The target is a DUF458 domain-containing protein from a Planctomycetota bacterium.

Target sequence: MWQTLTGDDVPDIAAAVRALCAGGGKAIHIGTDSKQRALSADYVTVIAVLDPGFGGRILYRRERAPRSRSLAEKLFREVALSLEAAGLLQQQGLEAVTVHVDANGDSKHESSRFVGALSGMVVGHGFHVRIKPEAWCATHVADSIAKDEMHRAA

Starting minibinder: GDLDGIEIEIDNVLSETAKDGTIIAVVVYRYSDGEEYNAVLLELPKEAVNEYHVDKDLVAKAVREWLKNR

Predicted complex (target, then binder):
């Protein structure tokens, strides 16, 4: 179930995002990050709708899964979750979606091995892509939600 | 700002207003001398966000206080 930051349920994500985009000039950013635990992982997917000069709004969804077996499995699942969300919006006529990928092209990072494949998935589905260090929606926004919710023991 | 001489720049404020008027936000920011994005989930003062503007100075102050007291 999609939610607002105050915990309200959003049963129709496409309708909610369309309402936030009313008036035009909004930008849609989507990212996913995860917190890996001993036996499980929590994935948080974020849709951020930016209104330049007025801030923005955020809707998110949590999904619990088994702990990822590798960095590759983690990153591909994160991108798959982001593409699922982006696809729902695209099917409802919402365009110009940017998907953020929590991977860095710099060879000093292990994730660099996967950037081409992950970026290609995003572009191949018809969306704009951002990778680290510019992928704030995945690397930072989704991470801050995942970390905080886990610490509150709700 | 005066957080040990380090200033921050607010890049995005993604917020929601609760029923009691409390503003909950994810704030995306960078240190002024850095390129790396950061984010924090915190409560903002009521005056920081309304339907007409985001007061980035109030938001930056709130982020600095959060960092100081974590």
């Amino acid at each position: 179930m999609w939610q607002t930051l105050t915990g309200d349920d959003v049963p129709d994500i496409a309708a909610a995002v369309r309402a936030l985009c009313a008036g035009g000039g909004k930008a849609i950013h989507i990212g996913t990050d995860s917190k890996q635990r001993a036996l499980s992982a929590d994935y948080v997917t974020v849709i951020a709708v930016l209104d330049p000069g007025f801030g923005g709004r955020i809707l998110y969804r949590r999904e619990r899964a088994p702990r990822s077996r590798s960095l590759a499995e983690k990153l591909f699942r994160e991108v798959a979750l982001s593409l699922e969300a982006a696809g729902l919006l695209q099917q409802q006529g919402l365009e110009a979606v940017t998907v953020h990928v929590d991977a860095n092209g710099d060879s000093k990072h292990e994730s660099s091995r996967f950037v081409g494949a992950l970026s290609g998935m995003v572009v191949g589905h018809g969306f704009h892509v951002r990778i680290k260090p510019e992928a704030w929606c995945a690397t930072h926004v989704a991470d801050s939600i995942a970390k905080d919710e886990m610490h509150r023991a709700a | 700002g005066d957080l040990d001489g380090i200033e921050i720049e607010i890049d995005n404020v993604l917020s929601e207003t609760a029923k009691d008027g409390t503003i909950i936000a994810v704030v995306v920011y960078r240190y002024s001398d850095g390129e790396e994005y950061n984010a924090v989930l915190l409560e903002l003062p009521k005056e920081a966000v309304n339907e007409y503007h985001v007061d980035k100075d109030l938001v930056a102050k709130a982020v600095r206080e959060w960092l100081k007291n974590r």

All structures and binding changes here are computed, not measured, and reflect how a model judges each variant's interface.

The first step is S15D+N38Q. The binder's S15 hydrogen-bonds through its backbone to the target's G56 and R57, while its N38 grazes target H140. Predicted affinity falls. D15 keeps those bonds and adds a salt bridge to R57, and Q38 stays marginal, so the contacts do not explain the loss. The starting design remains the best design so far, and is kept until a step improves on it.

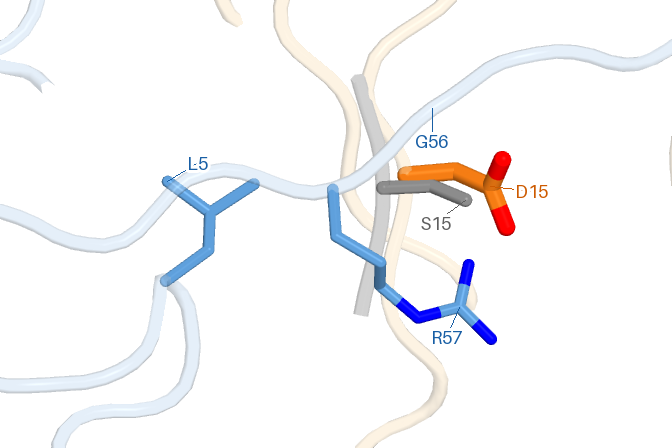
S15D near target L5, G56 and R57, with the old side chain gray, the new one orange and target residues blue. Here and below, any dashes link polar atoms that lie close in one sampled model; a bond that most other predictions lack is treated as absent in the text.

Next comes L14V+V54Y. L14, in the binder's first strand, lies against target A48, G56, I58 and V141; V54, in a loop, meets target F54. The variant is far less likely to bind, by the model, and has no reliable placement. Valine may underfill leucine's hydrophobic site, though the bulky tyrosine could also be responsible.

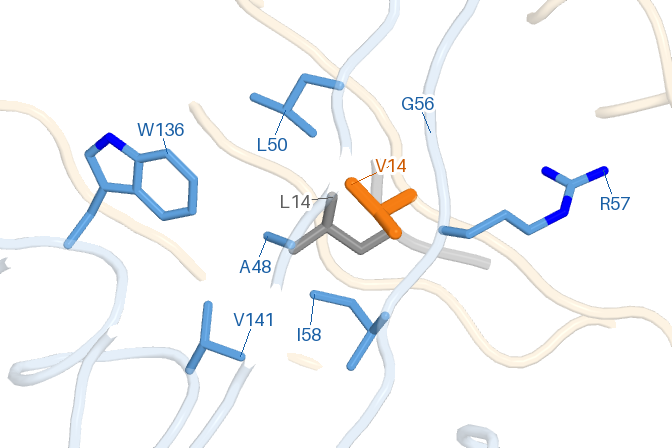
L14V among target A48, G56, I58 and V141.

A18L+V26I enlarges A18, which brushes target T6, and the second strand's V26, which rests on target L5, V141 and I145. This pair is expected to hurt. L18 now leans on T6 and I26 keeps valine's partners, but binder E16 loses target T4. The larger side chains may nudge the first strand out of place.

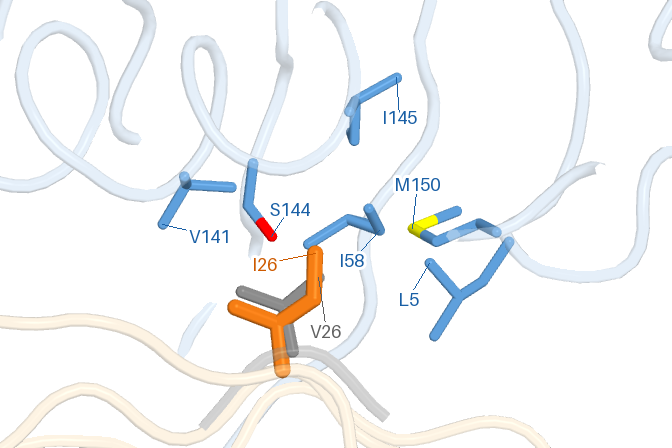
V26I beside target L5, V141 and I145.

A18I+A25D replaces two alanines that only skim the target, at T6 and L5 respectively. The result is a much poorer predicted binder, with no dependable pose. Aspartate is poorly suited to strands and may disturb the binder's own sheet.

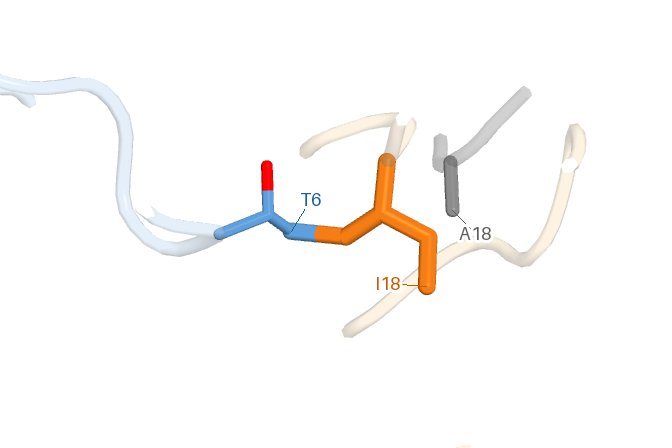
A18I next to target T6.

In E16Q+Y37N, the outgoing glutamate touches target T4 and T6 and forms a salt bridge with R57, while the third strand's tyrosine covers target E134, W136 and H140. The variant is predicted to bind worse. Q16 touches only L5, and N37 keeps W136 and a backbone hydrogen bond to H140. Losing the charge pair, the aromatic surface or both could account for it.

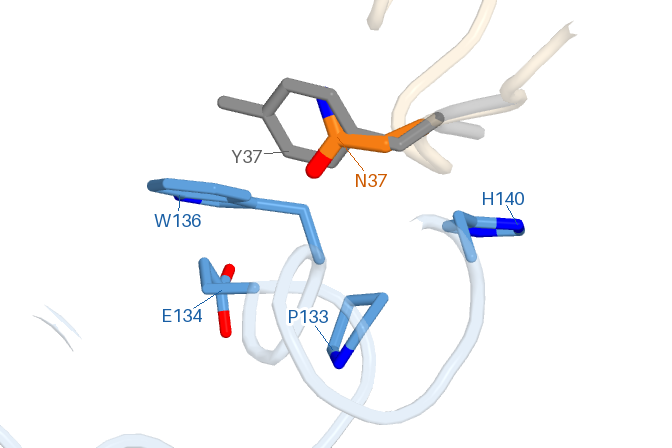
Y37N near target E134, W136 and H140.

A18E+Y37N removes the same tyrosine, along with the alanine beside target T6. Predicted affinity falls sharply. E18 settles against T6, but N37 again gives up its packing on E134 and H140. Two losses sharing Y37N suggest that the ring is useful, although neither isolates it.

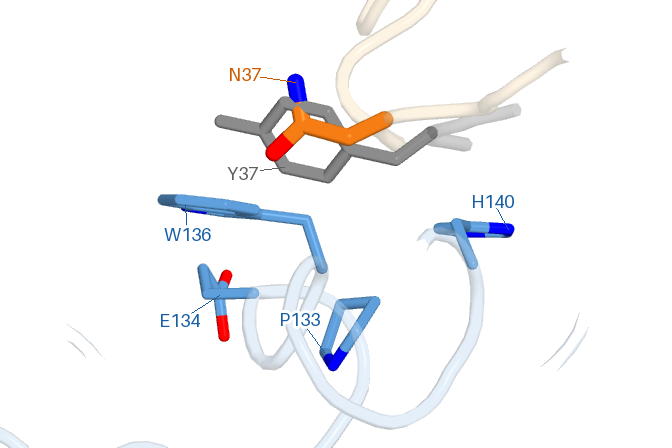
Y37N with target P133, E134, W136 and H140.

E16N+A18I revisits the glutamate paired with target R57 and the alanine near target T6. Predicted binding is essentially unchanged, and the edits are not kept. N16 hydrogen-bonds to the backbone of target L5 and I58, perhaps making up for the salt bridge, while I18 makes no lasting contact. Since A18I is tolerated here, A25D becomes the likelier cause of the earlier drop.

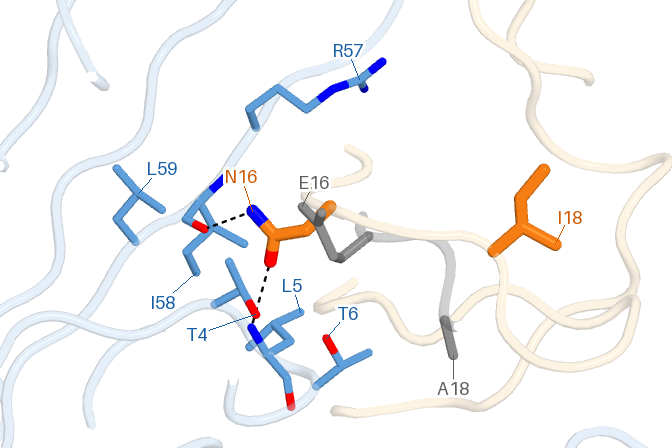
E16N+A18I near target T4, L5, T6, R57 and I58.

L14V+V54D shortens the leucine against target A48, G56, I58 and V141, and puts a charge on the residue facing target F54. This is expected to hurt badly, and no trustworthy complex emerges. L14V has now fared poorly with two very different partners, which points toward position 14 without clearing position 54.

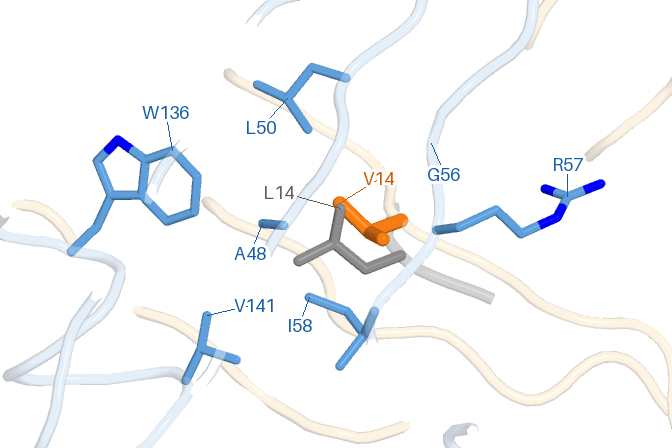
L14V with target A48, L50, I58 and V141.

L14W+L41F places aromatic rings at that same hydrophobic site and at L41, a loop residue that lightly touches target L5 and D148. By the model, binding becomes far less likely, and the pose is uncertain. Tryptophan may be too large for the space leucine occupies.

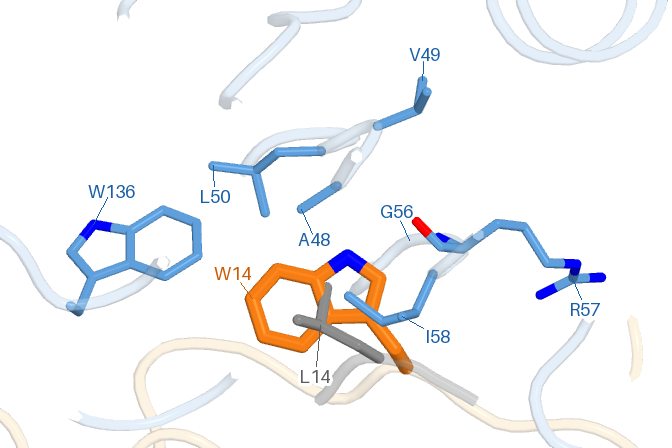
L14W among target A48, G56, I58 and W136.

L14I+V26T alters two residues that share target V141, with V26 also reaching L5 and I145. The design is predicted to bind much worse and cannot be placed with confidence. Isoleucine matches leucine's size but branches nearer the backbone, and threonine brings a hydroxyl to a greasy patch. Either might spoil the fit.

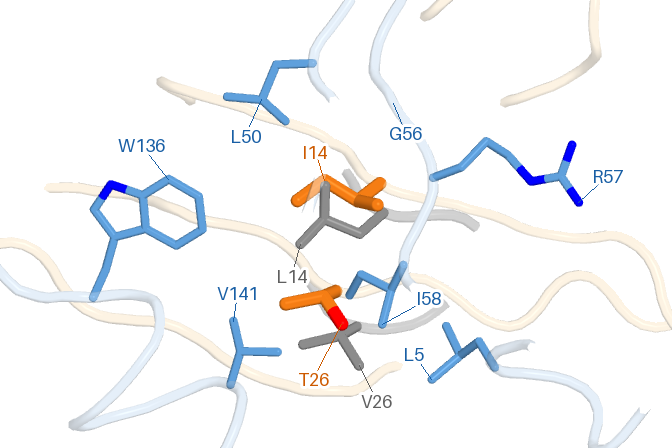
L14I+V26T near target L5, G56, I58 and V141.

I24T+V28P changes two second-strand residues: I24 grazes target L5 and T6, and V28 sits on target W136. The variant is a poorer predicted binder. T24 reaches L5 and M150, and P28 adds V141, but binder L14 loses V141 and binder Y37 loses its hydrogen bond to H140. Proline lacks a backbone NH and may distort the sheet.

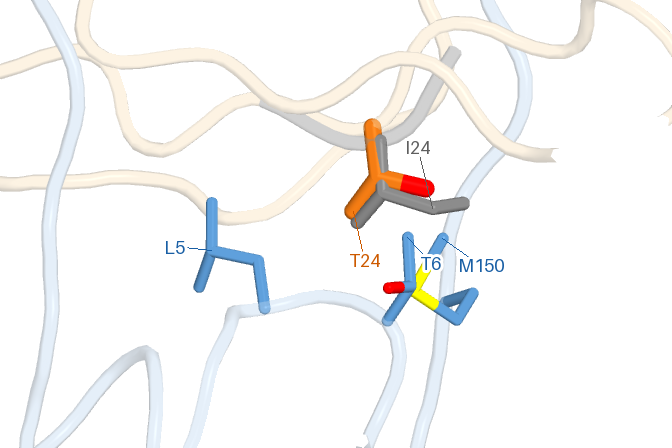
I24T beside target L5, T6 and M150.

N12Y+V40P replaces the first strand's N12, which touches target L50, and the loop's V40, which has no stable contact. Predicted affinity rises, and this becomes the best design so far. Y12 packs against L50 and W136 and hydrogen-bonds to W136, while P40 rests on target S144. The pose shifts: binder V28 moves from W136 to H140, and binder L14 leaves A48. Tyrosine's ring and hydroxyl plausibly suit this partly aromatic surface, and proline may stiffen the loop, but their shares cannot be separated.

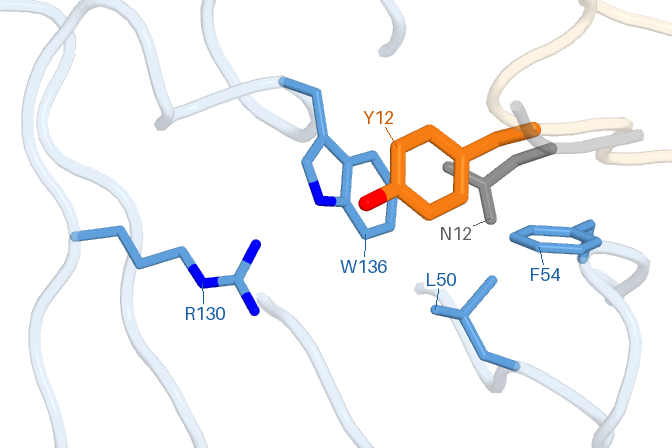
N12Y near target L50, F54, R130 and W136.

On this new background, Y12M+L14I changes the tyrosine on target L50 and W136 and the leucine on target G56, I58 and V141. Predicted affinity drops steeply, leaving no reliable pose. Methionine cannot reproduce tyrosine's hydroxyl, and isoleucine may again be the wrong shape at position 14.

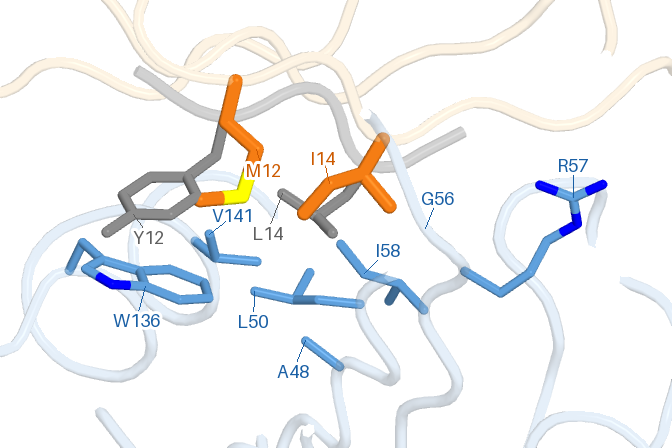
Y12M+L14I among target L50, G56, I58, W136 and V141.

E36L+N38I makes two third-strand residues hydrophobic. In the shifted pose, E36 lies against target H140, and N38 hydrogen-bonds to target H140, D143 and S144. The design is much less likely to bind, by the model. Both new residues touch H140, and L36 bonds to it through its backbone, but the asparagine's hydrogen bonds vanish. This polar face of the target helix probably needs a polar partner.

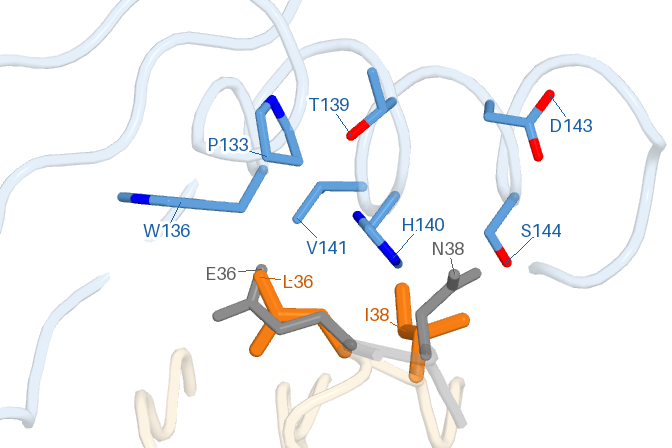
E36L+N38I along target H140, D143 and S144.

V26I+L41Y enlarges V26, now on target V141 and S144, and L41, now on target L5, D148 and H151. The pair is expected to help and is carried forward as the best design so far. I26 adds L5 and I145, and Y41 also gains I145, although binder N38 loses its bond to D143. Fuller coverage of this hydrophobic patch is the likely benefit. V26I was part of a loss earlier, so the tyrosine or the new pose may be what matters.

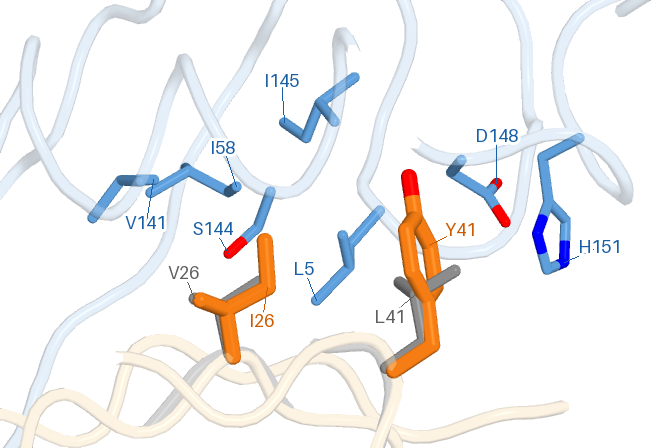
V26I+L41Y near target L5, V141, I145, D148 and H151.

L14E+E36V puts a charge in place of the leucine on target G56, I58 and V141, and removes a glutamate that now hydrogen-bonds to target H140. This makes a far poorer predicted binder, with no credible pose. Burying a carboxylate among nonpolar side chains is usually costly, and the missing polar partner for H140 may add to it.

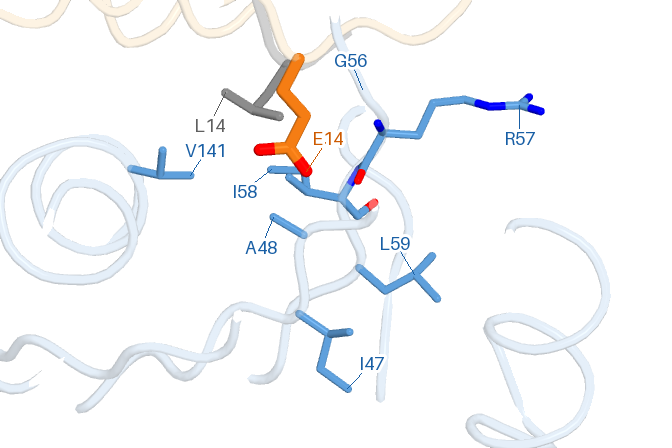
L14E, laid onto the earlier design's pose, near target G56, I58 and V141.

I26V+N38T trims the isoleucine on target L5, V141, S144 and I145 and the asparagine bonded to target H140 and S144. Predicted affinity holds about level, so the best design so far stays. V26 retains L5 and V141, and T38 still hydrogen-bonds to H140. This suggests that Y41 supplied much of the preceding gain, and that a small polar residue can suffice at position 38.

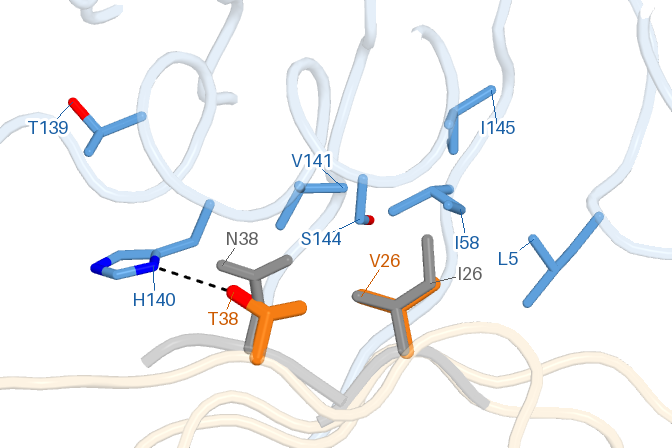
I26V+N38T beside target L5, H140, V141 and S144.

Y12N+A25P restores asparagine in place of the tyrosine on target L50 and W136, and replaces the alanine that skims target L5. The variant is predicted to bind far worse, and its placement is unreliable. The starting design had a pose with N12, so a proline disrupting the second strand is a strong suspect, alongside the lost ring.

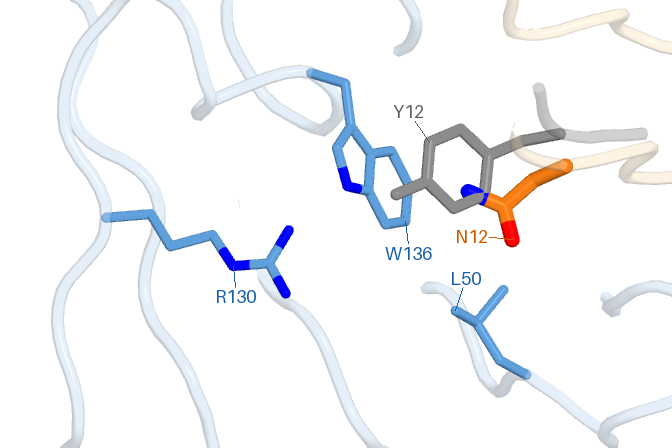
Y12N near target L50, R130 and W136.

V13I+Y41D changes V13, whose backbone pairs with target G56, and Y41, which spans target L5, I145, D148 and H151. Predicted affinity falls. I13 keeps its backbone bond and adds one to target F54, but D41 loses the tyrosine's packing and sits near the like-charged D148. Binder Y12 also loses its hydrogen bond to W136. Repulsion and lost packing at position 41 are the likely causes.

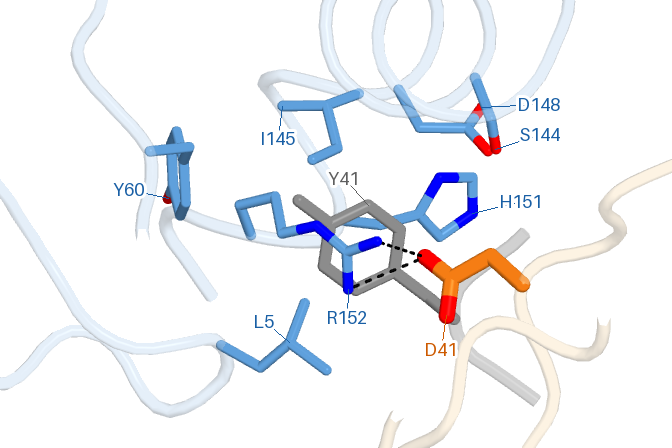
Y41D near target L5, I145, D148 and H151.

The best design overall carries N12Y+V26I+V40P+L41Y. It is predicted to bind far better than the start, with a confidently modelled interface.

Final minibinder: GDLDGIEIEIDYVLSETAKDGTIIAIVVYRYSDGEEYNAPYLELPKEAVNEYHVDKDLVAKAVREWLKNR

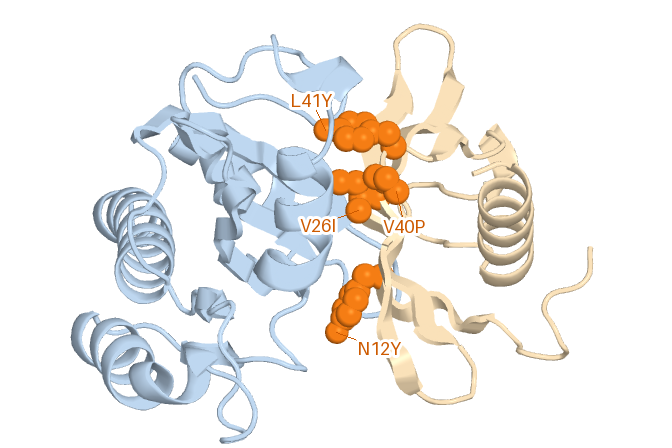
The final complex, with the target pale blue, the binder pale orange and side chains that differ from the start as orange spheres.

The predictions favor a binder whose first strand pairs with target G56 through the backbone of positions 13 and 15, with leucine at 14 against target I58 and V141. Every variant replacing that leucine loses a reliable pose, though each also carries another edit. They favor tyrosine at 12 for target L50 and W136, valine or isoleucine at 26 for target L5 and V141, and tyrosine at 41 across target L5, I145, D148 and H151. Proline suits the loop at 40, while target H140 appears to want polar partners, such as glutamate at 36 and asparagine or threonine at 38. The changes to avoid, by the model, are making both of those positions hydrophobic, placing a negative charge beside target D148, and putting proline or aspartate into the binder's second strand.